# Mutating a minibinder against a DUF386 protein

A tryptophan sits in a loop of the target, a DUF386 domain-containing protein from Bacillota, at a site that also includes a proline and a tyrosine-bearing strand. Here a 64-residue helical minibinder is varied against that site.

Target sequence: MVKGYMDALPQYSQVGIPAECIEKISEYVNSWELAALPCGKYVIDGERIYVSIQEYETKSYGDCRFETHKRYADIQCILQGREQIWVTEQPLLTPDTEYDPKADIRFWKAGKASLLDLHAGELVILLPGEAHKPCVRSGDVGKVKKAVFKIAL

Starting binder: LRMFSDREVKARVKRVIGLYNIGTPGSLREAIAISQDMLLRTEKEEGRNPVKNLLIIVREKLAQ

In silico complex, binder last:
């Protein structure tokens, strides 16, 4: 898993996502004002690459869930606001749900994790199997607008 | 039928977003009409894809 900056996106071509996918995502970020897009799903390349534009209030740590994906890698980009994303390895977590192949998601119970405190313009890259707890408030409850790119690996 | 340039597509996407944000039934119907016209007149798939998705999103908002 890699923490970085949206304006440096082309530099992350060797972190487990194919360089051609990084290139298409970088072109999309440069072509469209993501923060202005209405919330919803936007196709970039068939089922291989899409982006979900999301807006929500952050929650307390205890109200957020650890999750993993099997088929898709995430590039989560904070567009507005501030969010904590807690990260850890899957073996350090207790299972909560079975894997849902339709949603490409499995949830996990609490465990030891490391904090990533993300501001607008920052991103995190999460490969399949890398456990993360997103949507956590950074201090006070706040509104976040986020782009979540999904890349089928 | 004259095809839109990349700049014209981007400008019309901004217009559709603006009408979506106004959110009245009249503004949403106008956003739909613009989006449908753009799908006919946008040659590159890169420009058509966000318009396809915006059209779905605008229609969902109008239906509520």
């Amino acid at each position: 898993m890699v923490k970085g900056y949206m304006d440096a996106l082309p530099q992350y071509s060797q972190v487990g996502i194919p360089a051609e996918c990084i290139e298409k995502i970088s072109e999309y970020v440069n072509s469209w004002e993501l923060a202005a897009l209405p919330c919803g799903k936007y196709v970039i390349d068939g089922e291989r690459i899409y982006v979900s534009i999301q807006e929500y209030e952050t929650k307390s740590y205890g109200d957020c869930r650890f999750e993993t994906h099997k088929r898709y890698a995430d590039i989560q980009c904070i567009l507005q606001g501030r969010e904590q994303i807690w990260v850890t390895e899957q073996p350090l977590l207790t299972p909560d749900t079975e894997y849902d192949p339709k949603a490409d998601i499995r949830f996990w119970k609490a465990g030891k994790a490391s904090l990533l405190d993300l501001h607008a313009g920052e991103l995190v890259i999460l490969l399949p199997g890398e456990a993360h707890k997103p949507c956590v408030r950074s201090g006070d409850v706040g509104k976040v607008k986020k782009a979540v790119f999904k890349i089928a690996l | 039928l004259r095809m839109f340039s990349d700049r014209e597509v981007k400008a019309r996407v901004k217009r559709v977003i603006g009408l979506y944000n106004i959110g009245t039934p009249g503004s949403l119907r106008e956003a739909i009409a613009i989006s449908q016209d753009m799908l006919l007149r946008t040659e590159k798939e890169e420009g058509r894809n966000p318009v396809k998705n915006l059209l779905i999103i605008v229609r969902e908002k109008l239906a509520q």

All structures and binding effects below come from computation rather than measurement. Each mutant is made from the incumbent, the best design so far, and compared with it. Mutations are always in the binder.

At the start, binder helix 1 lies along target S31, W32, A36, L37 and P38. Helix 3 also meets W32 and P38, and covers the target strand from G40 to V43.

## L54V

Problem: L54, in helix 3, rests against target P38 and Y42. A colleague thinks L54V would bind more poorly than the incumbent. Do the predictions agree?

Solution: Yes, it is predicted to bind far more poorly, and no reliable pose emerges. Valine is shorter and less suited to helices, so it may fail to bridge the two rings.

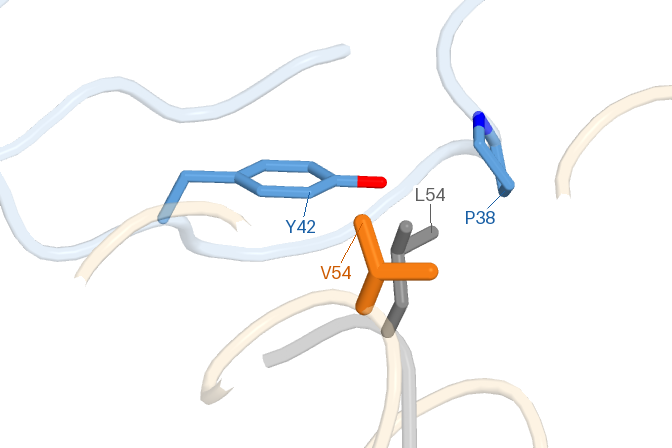
L54V beside target P38 and Y42, with the old side chain gray, the new one orange and target residues blue. Only one of the repeated predictions is pictured each time, with dashes for its possible hydrogen bonds; some don't hold up in repeat predictions, and the text doesn't count them.

## L54F

Problem: L54F puts an aromatic ring in place of the same leucine against target P38 and Y42. Should you worry about binding?

Solution: Yes, predicted binding worsens sharply, with no dependable pose. Since smaller and larger hydrophobic residues both fail, this spot probably needs leucine's shape.

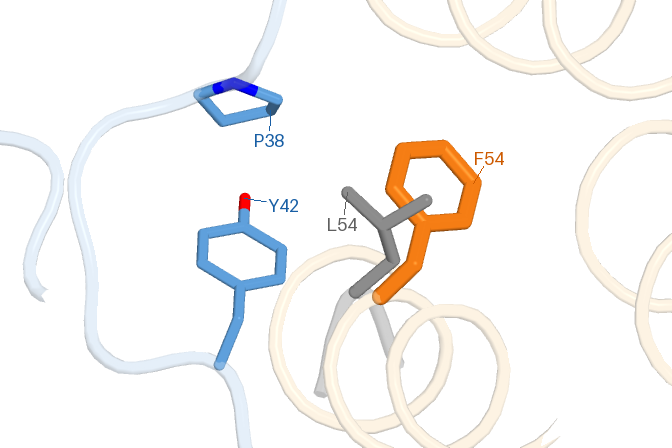
L54F with target P38 and Y42.

## Y20G

Problem: Y20, in helix 1, leans on target P38. Would Y20G be preferred over the incumbent?

Solution: No, the incumbent is predicted to bind much better. The mutant cannot be placed with confidence. Aromatic rings stack well on proline, and glycine likely gives up that contact while loosening the helix.

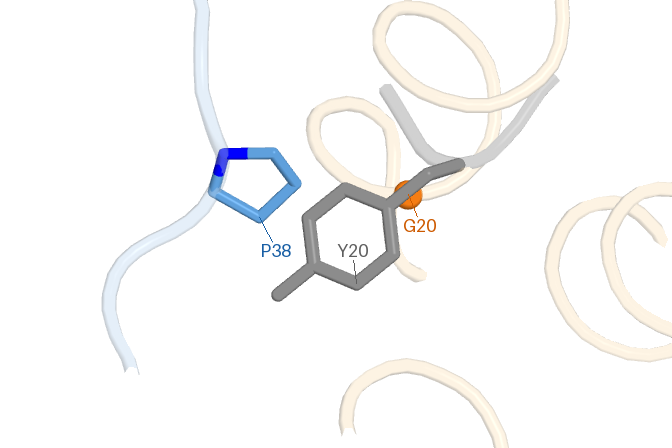
Y20G with target P38.

## P50E/I57M

Problem: In helix 3, P50 touches target W32, and I57 lies over target G40 and Y42. If built, would P50E/I57M beat the incumbent?

Solution: Probably not; it is expected to fall far short, and its pose is uncertain. A charge against tryptophan may be costly, or flexible methionine may cover the strand poorly. The two effects cannot be separated.

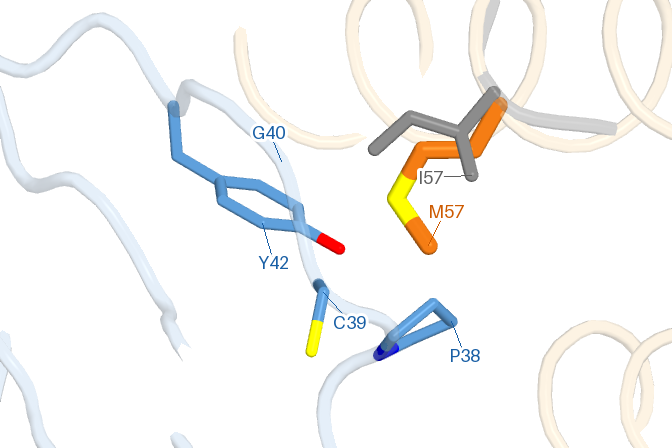
I57M, with the mutant laid onto the earlier design's pose, near target P38, C39, G40 and Y42.

## I17H/N53H

Problem: I17, in helix 1, nestles against target A36, L37 and P38. N53, in helix 3, touches target K41 and Y42 and hydrogen-bonds to the V43 backbone. Is a colleague justified in expecting weaker binding from I17H/N53H?

Solution: Yes, computed binding is far weaker, without a convincing pose. Histidine may be too polar for the loop or too bulky beside the strand, and either mutation could be responsible.

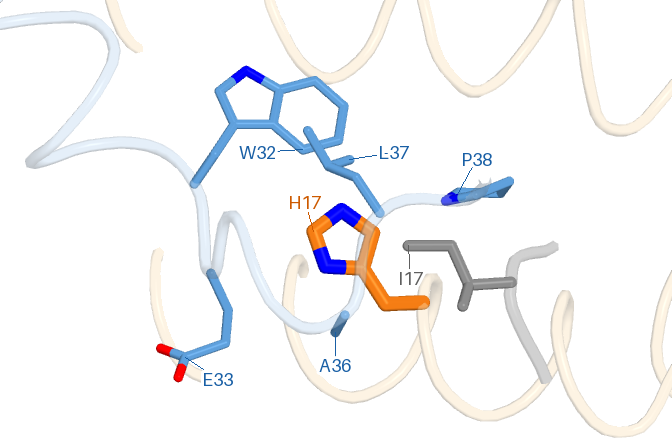
I17H with target W32, E33, A36, L37 and P38.

## I22R/G47L

Problem: I22, in helix 1, has no lasting target contact, while G47, in helix 3, only grazes target W32. Is there reason to fear that I22R/G47L will wreck binding?

Solution: No, it is predicted to enhance binding, and both mutations enter the incumbent. L47 now presses on target W32, while R22 makes no steady contact. Leucine covering the broad indole ring is the likelier cause, though neither mutation is tested alone.

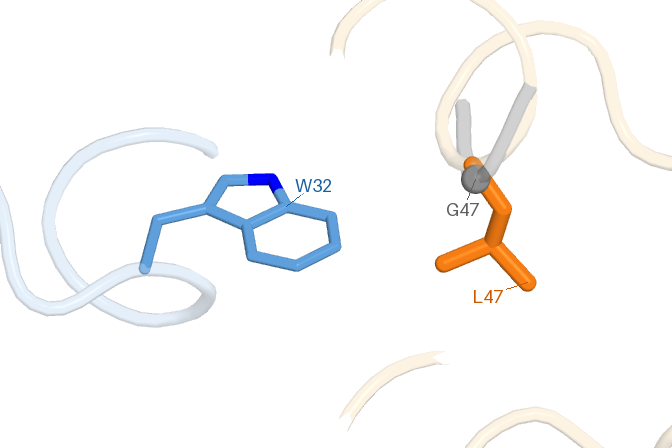
G47L with target W32.

## N53S

Problem: In the new incumbent, N53 touches target Y42 and hydrogen-bonds to the V43 backbone. Would N53S be preferred for engaging the target?

Solution: Yes, it is predicted to bind better and is carried forward. S53 keeps both interactions, and binder N49 gains a hydrogen bond to the target I44 backbone. The smaller side chain may let helix 3 settle more comfortably against the strand.

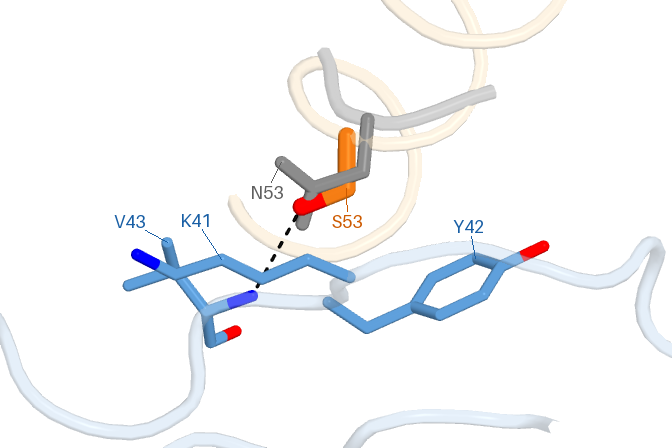
N53S with target K41, Y42 and V43.

## K10E/N49D

Problem: K10, in helix 1, lies against target S31 and W32 and hydrogen-bonds to the S31 backbone. N49, in helix 3, touches target V43 and bonds to the I44 backbone. Assuming K10E/N49D were made, would it outdo the incumbent?

Solution: Probably not; predicted binding drops steeply. E10 has no steady contact, and D49 only brushes target V43 and I44. Carboxylates cannot donate hydrogen bonds to backbone carbonyls, which could matter at either position.

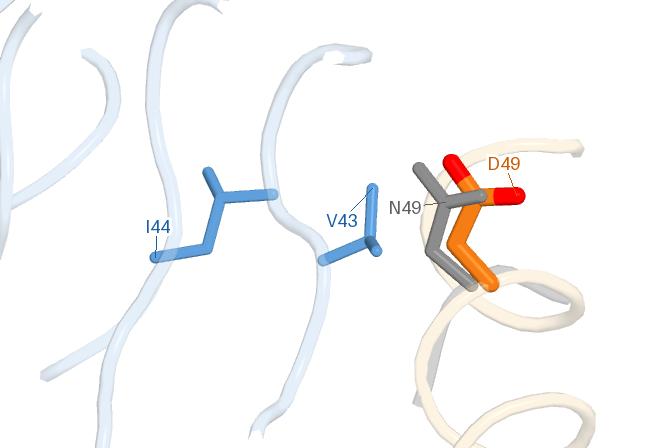
N49D with target V43 and I44.

## Q36E

Problem: Binder Q36, in helix 2, makes no persistent target contact. Your colleague suspects that Q36E weakens binding. Does it?

Solution: No, predicted binding is comparable, and the incumbent stays. E36 also lies clear of the target, which presumably explains why the charge matters little.

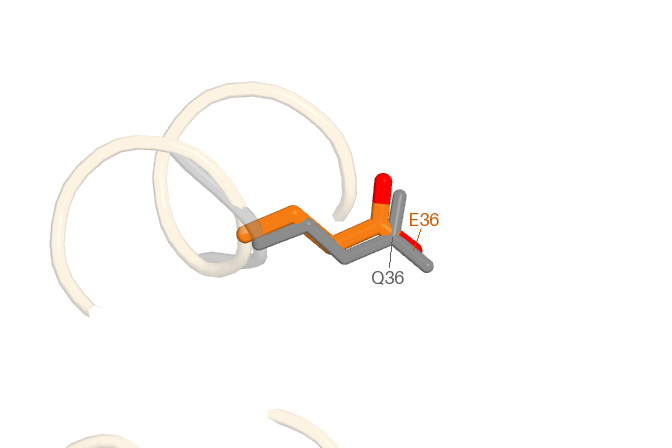
Q36E, with no target residue close enough to draw.

## I17F

Problem: I17F enlarges the helix 1 side chain that meets target A36, L37 and P38. Should that be a concern?

Solution: Yes, binding is predicted to worsen greatly. F17 touches the same residues, but binder L54 loses contact with target Y42. The ring may act as a wedge, holding helix 3 off the strand.

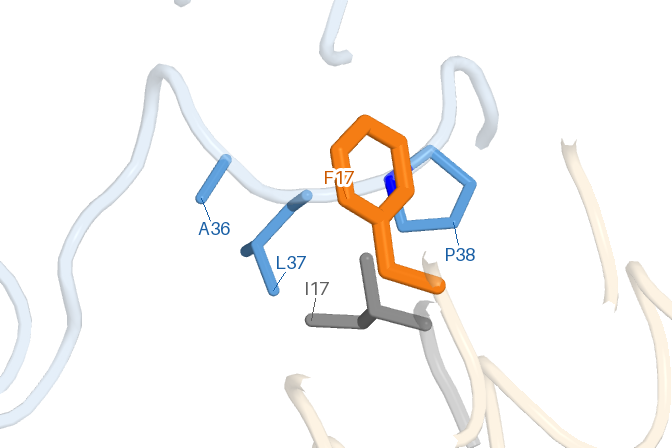
I17F with target A36, L37 and P38.

## N49V/S53I

Problem: Binder N49 touches target V43 and S53 touches target Y42, each also hydrogen-bonding to the strand's backbone. Would N49V/S53I be a better choice than the incumbent?

Solution: No, the incumbent's modelled binding is far stronger. The mutant adopts a different pose, with I53 against target A36 and V49 lacking a steady partner. Neither new side chain can hydrogen-bond, which may release the strand, but their separate costs are unresolved here.

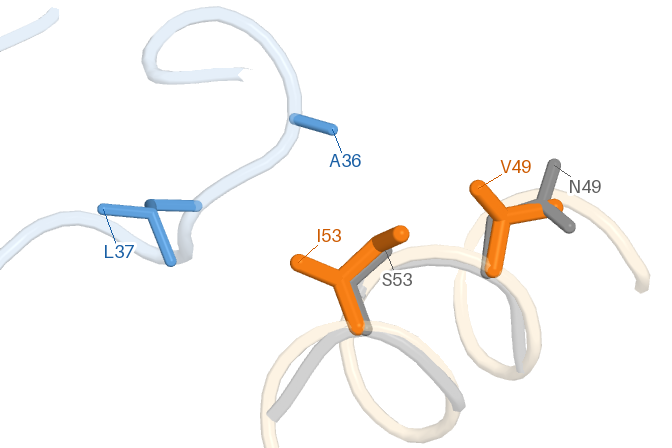
N49V/S53I, with the old binder laid onto the new pose, near target A36 and L37.

## S53I

Problem: S53I alone replaces the serine that meets target Y42 and the V43 backbone. Would this mutant, once built, beat the incumbent?

Solution: Probably not; it is predicted to trail badly and has no trustworthy pose. This mutation is therefore enough for a large loss, likely because it adds branched bulk and removes a hydrogen bond.

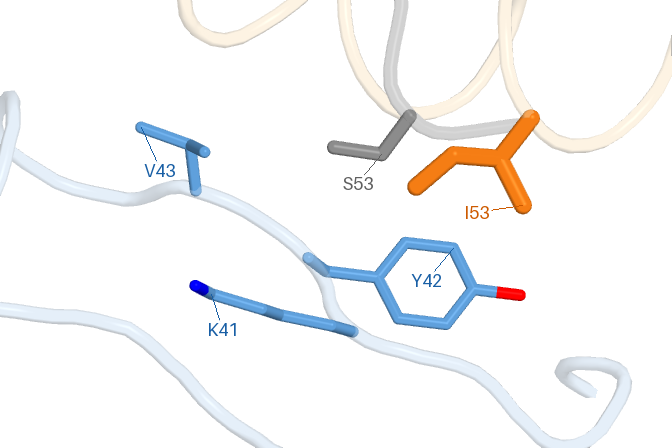
S53I with target K41, Y42 and V43.

## K10E

Problem: K10E alone reverses the charge of the binder residue that touches target S31 and W32 and bonds to the S31 backbone. A colleague expects poorer binding. Would you agree?

Solution: You should, as predicted binding is much poorer. The pose shifts and E10 holds no steady contact. A carboxylate probably suits neither the indole face nor nearby backbone carbonyls. This could also account for K10E/N49D, leaving the effect of N49D unknown.

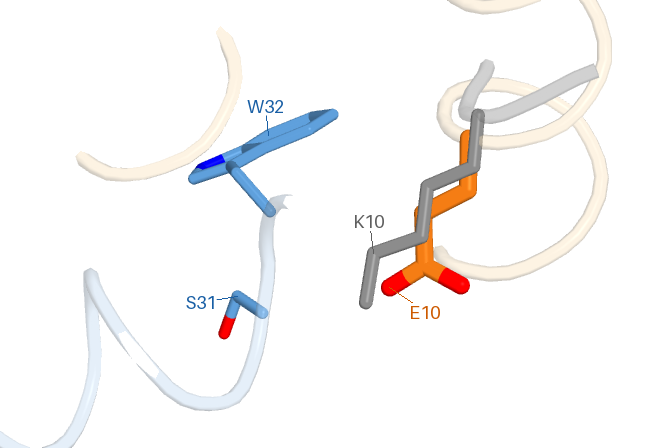
K10E with target S31 and W32.

## K10E/L47M

Problem: Binder K10 and L47 both lean on target W32, and K10 also engages target S31. Should you be uneasy about K10E/L47M?

Solution: Yes, computed binding deteriorates severely. The binder sits differently, and neither new residue keeps a stable contact. Because K10E is so damaging alone, little can be concluded about L47M.

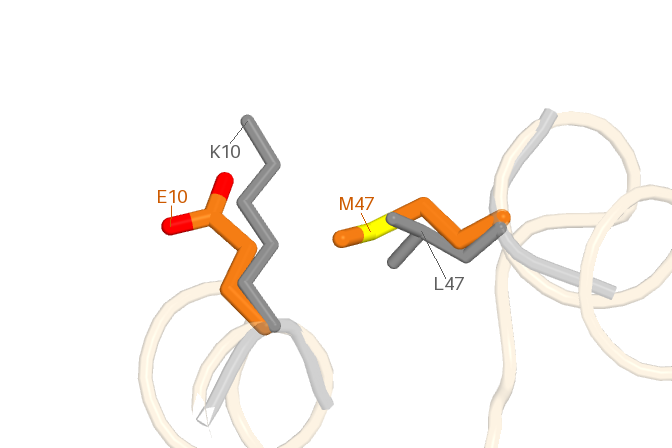
K10E/L47M, with the old binder laid onto the new pose and no target residue near enough to draw.

## P50M

Problem: P50, in helix 3, contacts only target W32. Would P50M be favored over the incumbent?

Solution: Yes, it is predicted to bind better and becomes the incumbent. M50 reaches target Y28, W32, L37 and Y42, although binder I17 loses touch with target A36. The long, flexible, nonpolar side chain appears to fill a hydrophobic hollow beyond proline's reach. Such a hollow would plausibly disfavor the glutamate of P50E/I57M.

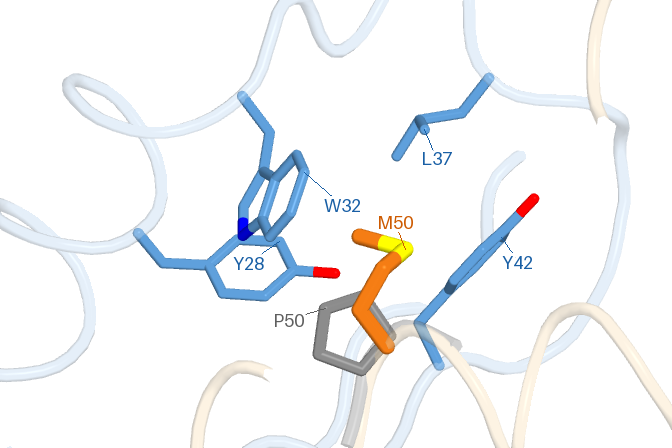
P50M with target Y28, W32, L37 and Y42.

## K10H

Problem: In this incumbent, K10 rests on target W32 with no hydrogen bond to target S31. If K10H were made, would it come out ahead?

Solution: Probably not; the two are predicted to be about even, so K10 stays. H10 keeps the contact with target W32 and hydrogen-bonds to the S31 backbone. Unlike glutamate, histidine and lysine can both donate hydrogen bonds and sit favorably on an aromatic ring, which may explain the tie.

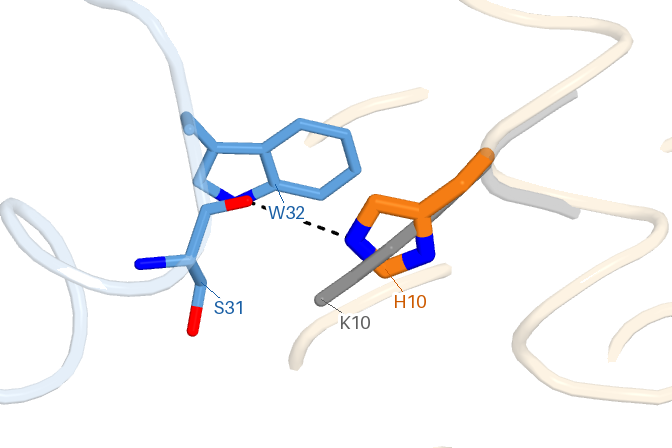
K10H with target S31 and W32.

## N49T

Problem: Binder N49 touches target V43 and hydrogen-bonds to the I44 backbone. Is it true, as a colleague believes, that N49T binds more poorly?

Solution: No, modelled binding is comparable, and the incumbent is retained. T49 only skims target V43 and lacks the hydrogen bond. The contacts do not explain the tie, which suggests that this bond contributes little here.

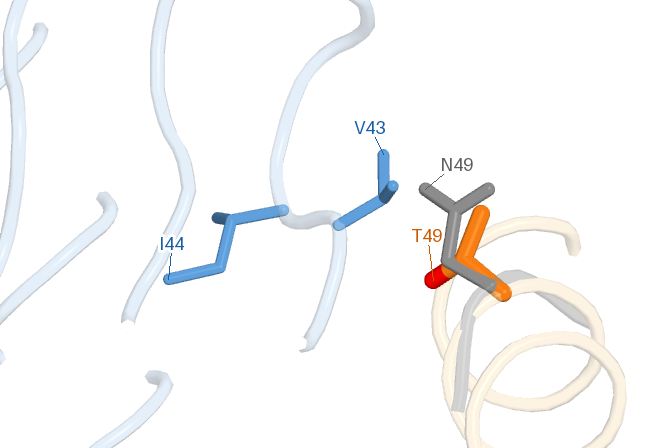
N49T with target V43 and I44.

## I22R/G47L/P50M/N53S

The best design overall carries I22R/G47L/P50M/N53S. It is predicted to bind far better than the starting binder, with a confidently modelled interface.

Final binder: LRMFSDREVKARVKRVIGLYNRGTPGSLREAIAISQDMLLRTEKEELRNMVKSLLIIVREKLAQ

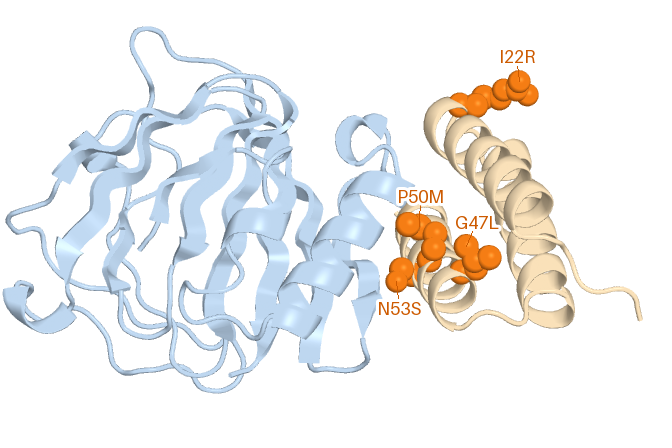
The final complex, with the target pale blue, the binder pale orange and side chains that differ from the start as orange spheres.

## What this target wants

The predictions favor nonpolar cover around target W32. Binder V13 and L47 lie against it, and methionine at position 50 extends to target Y28, L37 and Y42. At binder position 10, also beside the tryptophan, lysine and histidine serve about equally well.

Around target P38 and Y42, they favor closely fitted shapes: binder I17 and Y20 on the proline, L54 bridging both rings, and I57, never varied alone, over the strand. Beside the target V43 backbone, binder position 53 does best with a small hydrogen-bonding side chain, serine, while position 49 accepts asparagine or threonine.

In the binder, the predictions argue against glutamate at 10, a bulky ring at 17, glycine at 20, a branched hydrophobic residue at 53, and valine or phenylalanine at 54. Added hydrophobic bulk appears to help only where the target has room for it, near the tryptophan.